# Mutations in a minibinder against xanthine-guanine phosphoribosyltransferase

The target is xanthine-guanine phosphoribosyltransferase from Gammaproteobacteria.

Target sequence: MSEKYVVTWDMFQMHARRLSERLLPASQWKGIIAVSRGGLFPAAVLARELGLRHIETVCIASYHDHNNQGELQVLHAAQVPNGGEGFIVVDDLVDTGNTARAIRQMYPNAKFVTVFAKPAGAELVDDYVIDIPQNTWIEQPWDLGLTFVPPLSRK

Starting binder sequence: GETLRIYYKGKLVYEEEVKSIEYTYVSDDDDRVVVSVIYYDKNGEYLILNVIIDKKTGEAEAFKYKIIQ

Here is the predicted structure of the unmutated complex.
Amino acid sequence: MSEKYVVTWDMFQMHARRLSERLLPASQWKGIIAVSRGGLFPAAVLARELGLRHIETVCIASYHDHNNQGELQVLHAAQVPNGGEGFIVVDDLVDTGNTARAIRQMYPNAKFVTVFAKPAGAELVDDYVIDIPQNTWIEQPWDLGLTFVPPLSRK
Amino acid sequence: GETLRIYYKGKLVYEEEVKSIEYTYVSDDDDRVVVSVIYYDKNGEYLILNVIIDKKTGEAEAFKYKIIQ
Repeated sequence: MSEKYVVTWDMFQMHARRLSERLLPASQWKGIIAVSRGGLFPAAVLARELGLRHIETVCIASYHDHNNQGELQVLHAAQVPNGGEGFIVVDDLVDTGNTARAIRQMYPNAKFVTVFAKPAGAELVDDYVIDIPQNTWIEQPWDLGLTFVPPLSRK
Repeated sequence: GETLRIYYKGKLVYEEEVKSIEYTYVSDDDDRVVVSVIYYDKNGEYLILNVIIDKKTGEAEAFKYKIIQ
């Protein structure tokens, strides 16, 4: 059984380009809504590859300090017309699908895509590139350099 | 077909008969060497191979993931 996937920047870029190819022709899209923070990285590739200049964000956080229930809080949501028709909502990974359910409610007419999908959430996205087993740890390239480095804010 | 072979410090750590290899990448940090390969296996499945080599022990683990086409 697979345990981990260490994703390098080169591999991530190639996966995001594959995702972009599945979204052609570009003329069908008005813009991109990135699910911050992980969705920011594929959003940049999609925007470049599809020639899209309108980029928005949606910011959803897990609310852990209250009861450790994983309750979601929407910190910010881009306002786009018609339930997001003509927009691509992009995240890096769908895992349990909690974020995806929130996205579907906020942007019911948008195309929702990820780079990676785990089984528990895969049916909640419209498209993705890489199947990842549910128990696999994904080490994303923005959390790695040549060695693991904690965020600067954790002095 | 072709044979994919990965060596670390002269030792063969991974070998597989494959149809074709599309892309390889090597990441080398203080603790690990990671070899990532995008390829078609002998049965035509489109896969990612992730070979993770512990630099202290020289031991390797290999993981495979399916690319959706």

All structures and changes in binding are computed, not measured.

1. Once E22F+S36V is introduced, the starting binder becomes a weaker predicted binder. In this initial baseline, binder Glu22 forms a salt bridge with target Arg18, and binder Ser36 lies against target Met11. Phenylalanine cannot keep the charge pair, and valine adds bulk, but the variant has no reliable pose and neither mutation can be singled out.

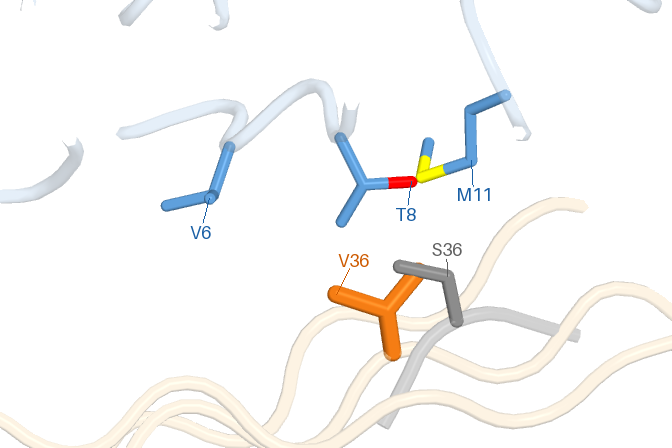
S36V beside target Val6, Thr8 and Met11, with the old side chain gray, the new one orange and target residues blue. Only one of the repeated predictions is pictured each time, with dashes for its possible hydrogen bonds; a bond that most other predictions lack is treated as absent in the text.

2. For I38Q, predicted binding deteriorates sharply. Binder Ile38, on strand 3, rests on the helical target residues Met11 and Met14. The variant cannot be placed with confidence, but a polar amide probably suits these methionines less well than a hydrocarbon does.

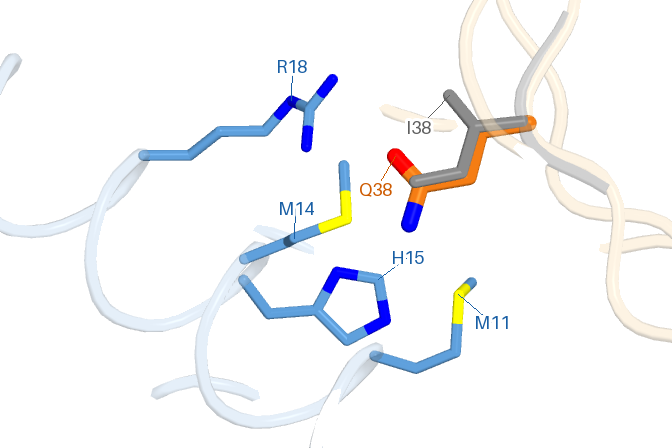
I38Q laid onto the baseline pose, near target Met11, Met14, His15 and Arg18.

3. For the binder carrying N50Y, modelled association is strongly disfavored relative to the baseline. Binder Asn50, on strand 4, touches target Tyr5 and hydrogen-bonds to the backbone of target Val6. Tyrosine is probably too long to reproduce that bond, although no dependable pose confirms this.

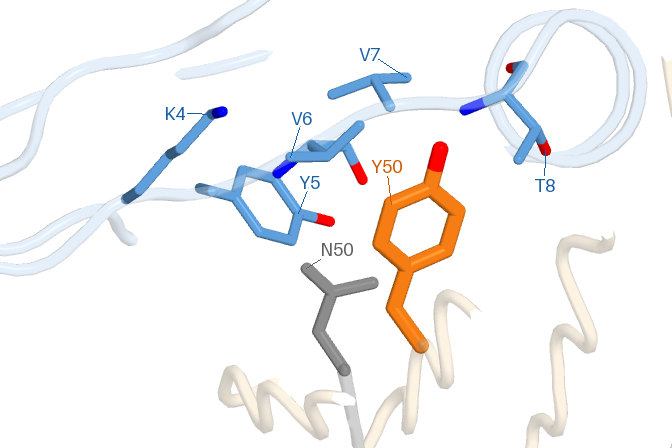
N50Y beside target Lys4, Tyr5 and Val6.

4. Once Y65F is in the sequence, predicted affinity is much higher. Binder Tyr65, on strand 5, sits among target Tyr5, Ile132, Pro133 and Thr136 and hydrogen-bonds to the target Lys4 backbone. Phenylalanine gives up the bond but contacts all the same residues, suggesting that burying the hydroxyl costs more than its bond returns. This design becomes the baseline.

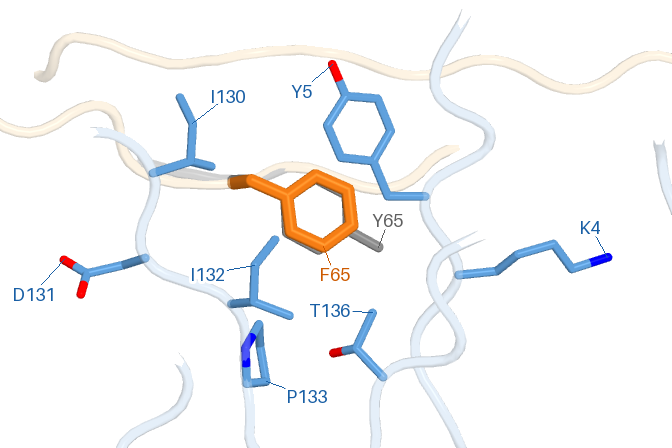
Y65F among target Lys4, Tyr5, Ile132, Pro133 and Thr136.

5. F63K+I68F is a large predicted regression from the baseline. Binder Phe63 ordinarily covers target Glu3 and Lys4, while binder Ile68 meets target Tyr128, Val129 and Asp131 and pairs with the Val129 backbone. Losing one ring or accommodating the other could be responsible, and without a credible pose the cause stays open.

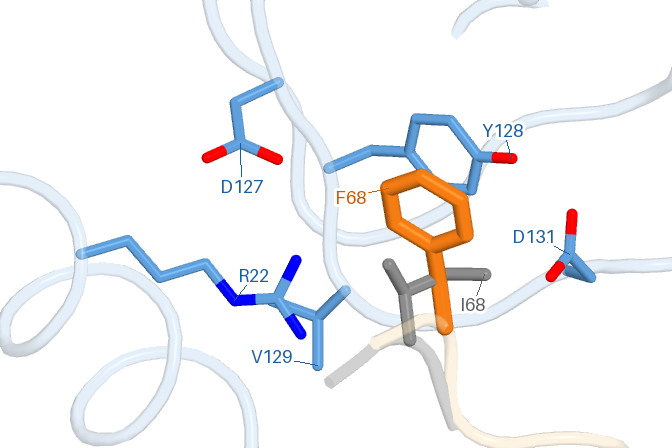
I68F near target Tyr128, Val129 and Asp131.

6. The binder with Q69W is expected to bind less avidly than the baseline. Its terminal Gln69 only grazes target Arg22, whereas tryptophan lies against target Arg18. Such aromatic contact with arginine is often favorable, so the contacts do not explain the decline.

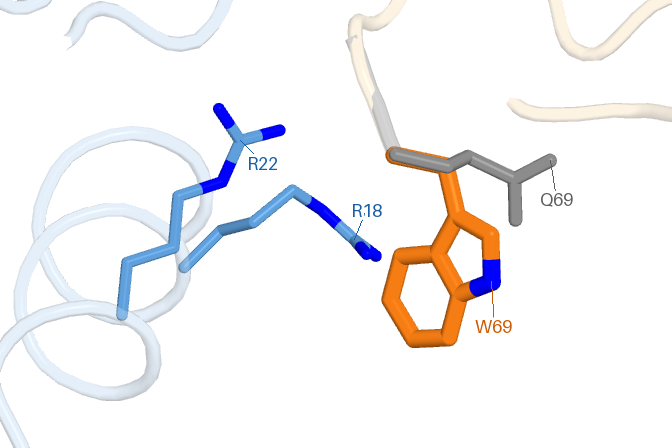
Q69W with target Arg18 and Arg22.

7. Once I48V+I68T is introduced, the binder is predicted to bind more tightly. Binder Val48 keeps isoleucine's contact with target Tyr5 but no longer reaches target His15 or Ile130. Binder Thr68 retains the backbone pairing with target Val129, loses contact with target Asp131, and adds hydrogen bonds to target Arg22 and the Tyr128 and Val129 backbones. A hydroxyl plausibly suits this polar edge, but the gain cannot be assigned to either mutation alone. Both are carried forward.

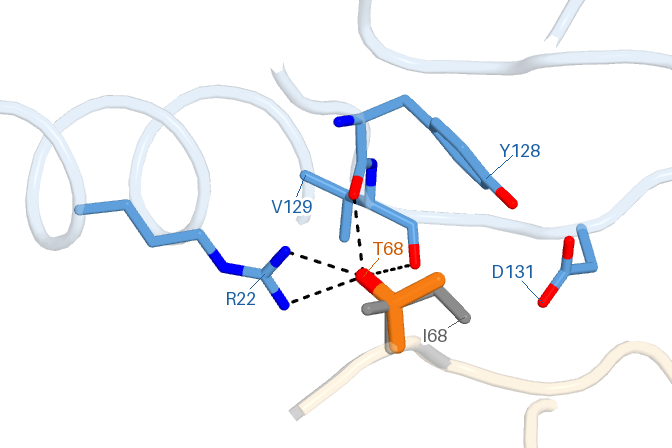
I68T beside target Arg22, Tyr128 and Val129.

8. With D29Y+I38Y, computed binding deteriorates greatly. In the baseline, binder Asp29 touches target Leu146 from a loop, and binder Ile38 meets target Met11 and Met14. Tyrosine may crowd that helix, but the variant's pose is uncertain and the loop mutation may also contribute.

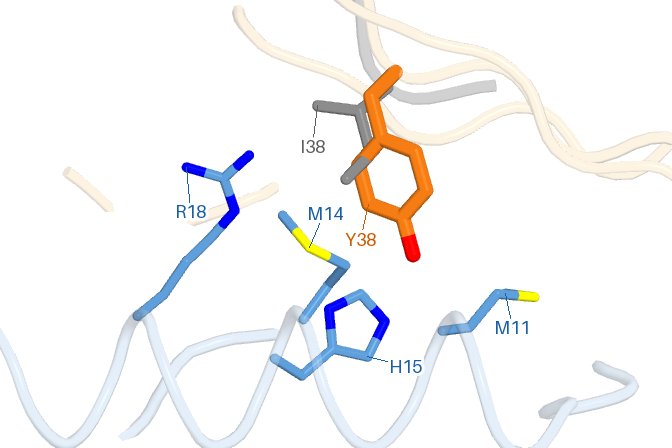
I38Y near target Met11, Met14 and His15.

9. For the binder carrying R32L, predicted association is disfavored relative to the baseline. Binder Arg32 forms a salt bridge with target Glu139 and hydrogen-bonds to the target Leu146 backbone, despite the nearby positive charge of target Lys4. Leucine keeps only the packing against Leu146, suggesting that the polar bonds outweigh the repulsion.

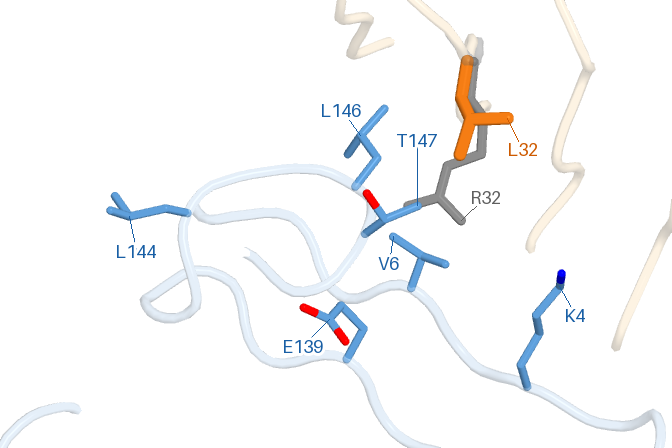
R32L with target Lys4, Glu139 and Leu146.

10. Once R32E is in the sequence, computed affinity is lower. Glutamate also touches target Leu146 while losing arginine's polar bonds, and the salt bridge between binder Glu61 and target Lys4 disappears. Together with R32L, this suggests that complementing target Glu139 matters more here than complementing Lys4.

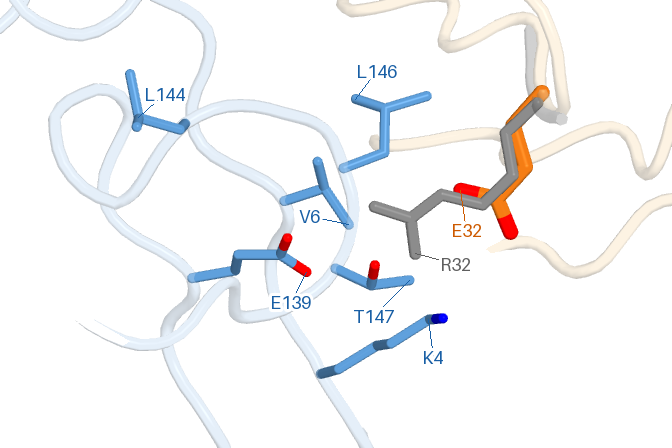
R32E with target Lys4, Glu139 and Leu146.

11. Y25S is a predicted improvement on the baseline. Binder Tyr25, on strand 2, leans on target Thr8 and Asp10. Serine instead hydrogen-bonds to Asp10 and touches target Met11, which binder Val48 now also reaches. The smaller side chain may let the sheet settle closer to the helix, and it joins the baseline.

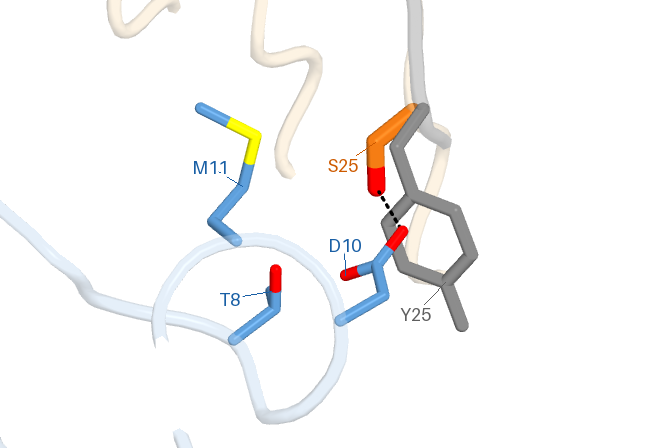
Y25S beside target Thr8, Asp10 and Met11.

12. The binder with S36F+I67V is expected to bind far less avidly than the baseline. Binder Phe36 keeps serine's contact with target Met11 and adds target His15, but binder Ser25 and Val48 lose Met11, and binder Phe65 loses target Lys4. Binder Val67 touches target Ile130 as isoleucine does. The ring may wedge the surfaces apart, although its effect is not isolated.

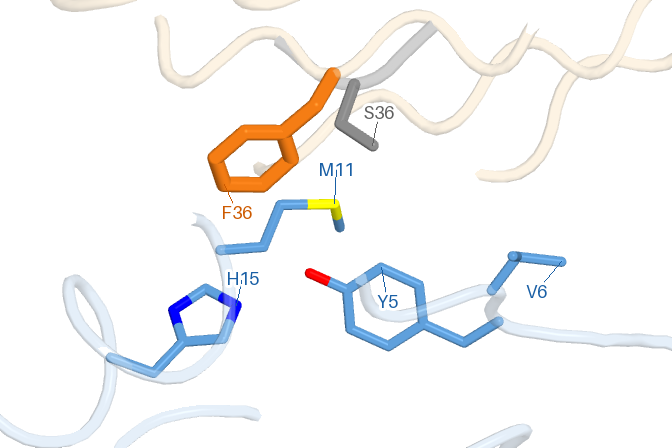
S36F near target Met11 and His15.

13. Once F65K is introduced, the design becomes a much weaker predicted binder. Binder Lys65 gains a salt bridge with target Glu3 and contact with target Ile130, but loses target Lys4 and Thr136. Binder Tyr23 and Ser25 also lose their hydrogen bonds to target Asp10. A charge pair apparently cannot replace a ring in this largely nonpolar pocket.

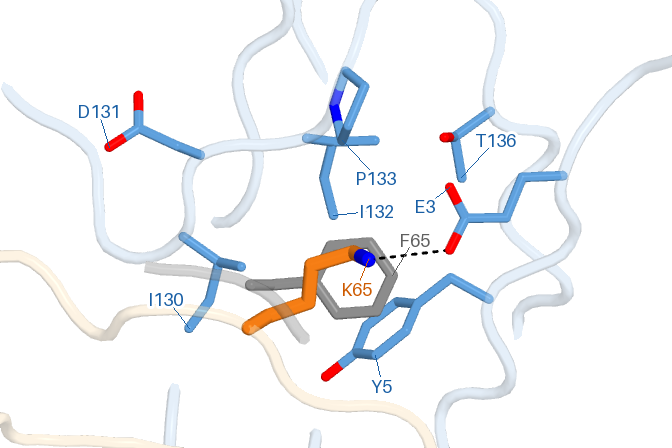
F65K among target Glu3, Tyr5, Ile130 and Ile132.

14. For F65I, modelled binding deteriorates sharply. Binder Ile65 meets target Tyr5, Ile130 and Ile132 but lacks the ring's contacts with target Lys4, Pro133 and Thr136. Binder Phe63 trades Lys4 for the latter two, and binder Glu22 loses its salt bridge with target Arg18. Hydrophobicity alone seems insufficient here.

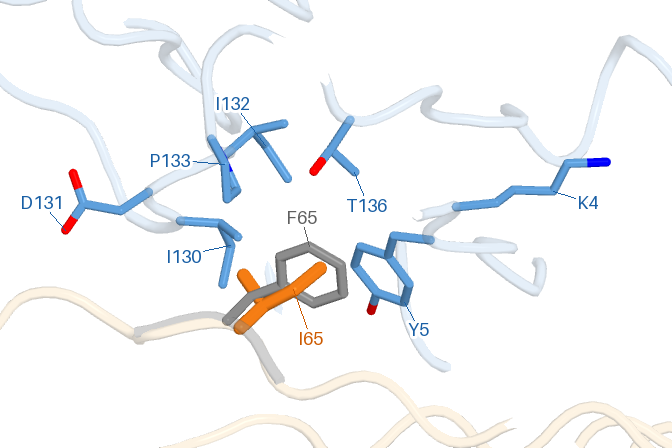
F65I among target Tyr5, Ile130, Ile132 and Pro133.

15. For the binder carrying V48W+N50I, computed association is strongly disfavored. Binder Val48 fits against target Tyr5 and Met11, where tryptophan may be too large, and isoleucine cannot make the side-chain hydrogen bond from binder Asn50 to target Val6. No trustworthy pose is available, and either mutation could account for the loss.

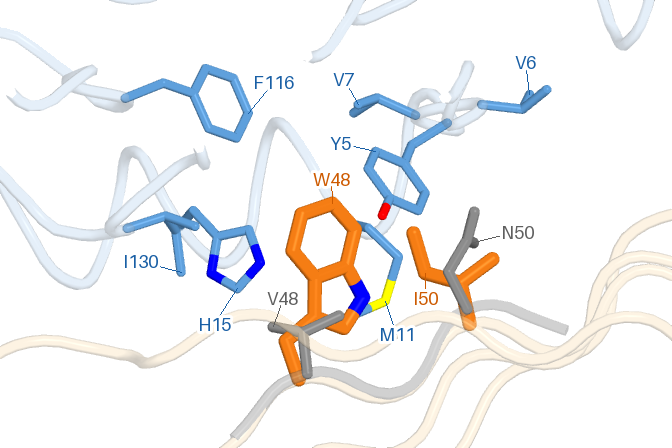
V48W+N50I near target Tyr5, Val6, Met11 and His15.

16. Once F63Y is in the sequence, predicted affinity is essentially unchanged. Either ring lies against target Glu3 and Lys4, and the added hydroxyl finds no bonding partner. The baseline keeps Phe63.

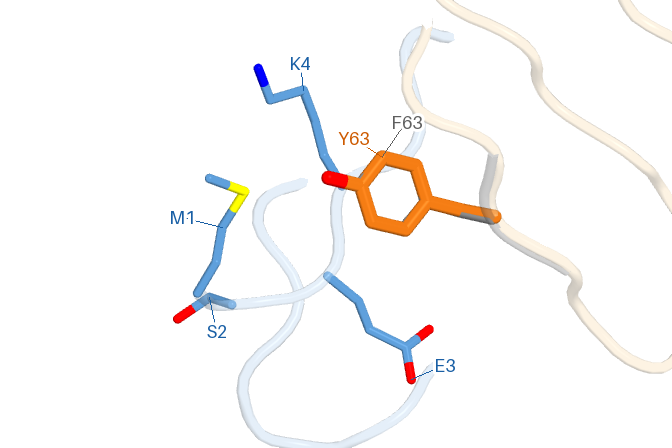
F63Y beside target Glu3 and Lys4.

17. F63N brings no appreciable predicted change from the baseline. Binder Asn63 still touches target Glu3 and exchanges packing on target Lys4 for a hydrogen bond to its backbone, while binder Phe65 loses Lys4. The bond may offset the lost packing, so a ring appears optional at binder position 63. The baseline stands.

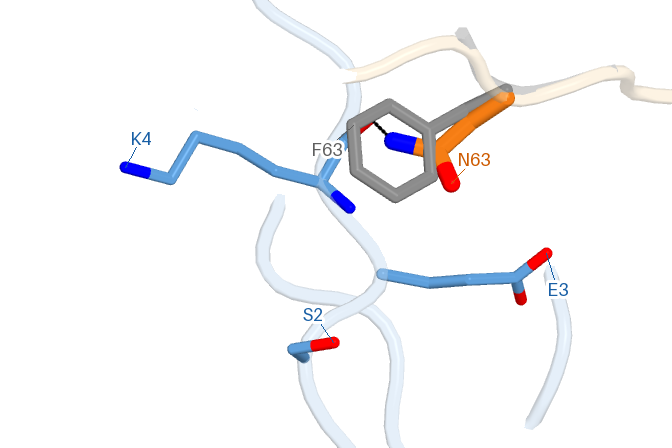
F63N beside target Ser2, Glu3 and Lys4.

18. The binder with F65V is expected to bind less avidly than the baseline. Like isoleucine, valine contacts target Tyr5, Ile130 and Ile132 but misses target Lys4, Pro133 and Thr136. Binder Phe63 picks up target Tyr5, Pro133 and Thr136 without releasing Lys4, which may explain why the penalty is smaller than for F65I.

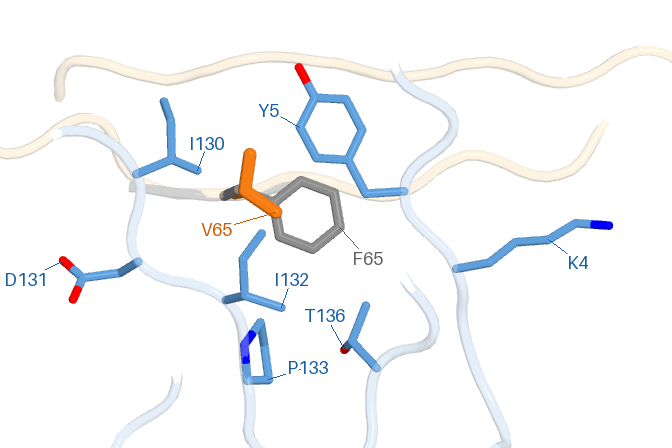
F65V among target Tyr5, Ile130, Ile132 and Pro133.

19. Once T68L is introduced, predicted binding is neither tighter nor weaker. Binder Leu68 loses threonine's hydroxyl bonds but keeps contact with target Tyr128 and backbone pairing with target Val129. Its backbone now bonds to target Arg18, and that of binder Gln69 to target Arg22, while binder Val48 loses target Met11. These exchanges appear to balance, and the baseline keeps Thr68.

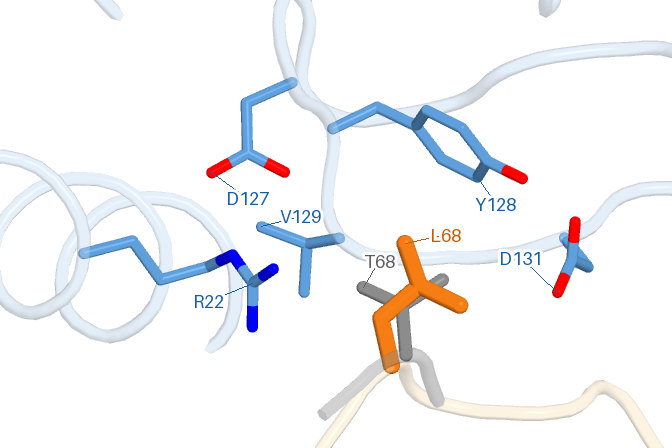
T68L near target Arg22, Tyr128 and Val129.

The best design overall is design 11, which carries Y25S+I48V+Y65F+I68T. It has a confidently modelled interface and is predicted to bind far better than the starting binder.

Final binder sequence: GETLRIYYKGKLVYEEEVKSIEYTSVSDDDDRVVVSVIYYDKNGEYLVLNVIIDKKTGEAEAFKFKITQ

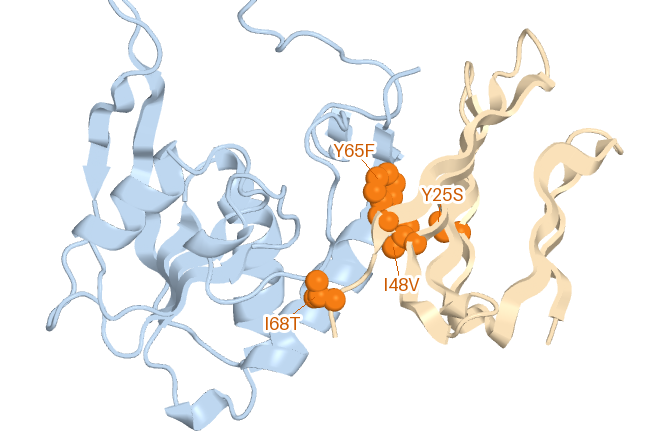
The final complex, with the target pale blue, the binder pale orange and side chains that differ from the start as orange spheres.

The predictions favor phenylalanine at binder position 65, against target Tyr5, Ile132, Pro133 and Thr136, over tyrosine, lysine or a branched aliphatic residue. They also favor nonpolar binder Ile38 on target Met11 and Met14, the short amide of binder Asn50 at the target Val6 backbone, positive binder Arg32 opposite target Glu139, and small, polar binder Ser25 beside target Asp10.

Binder Val48 and Thr68 are favored as a pair, although leucine, which preserves the backbone pairing with target Val129, serves about equally at 68. Binder position 63 accepts phenylalanine, tyrosine or asparagine. The predictions argue against glutamine at binder position 38, tyrosine at 50, tryptophan at 69, and leucine or glutamate at 32. Large aromatic residues at binder positions 36, 38 and 48 also look unfavorable, though that evidence comes only from paired mutations.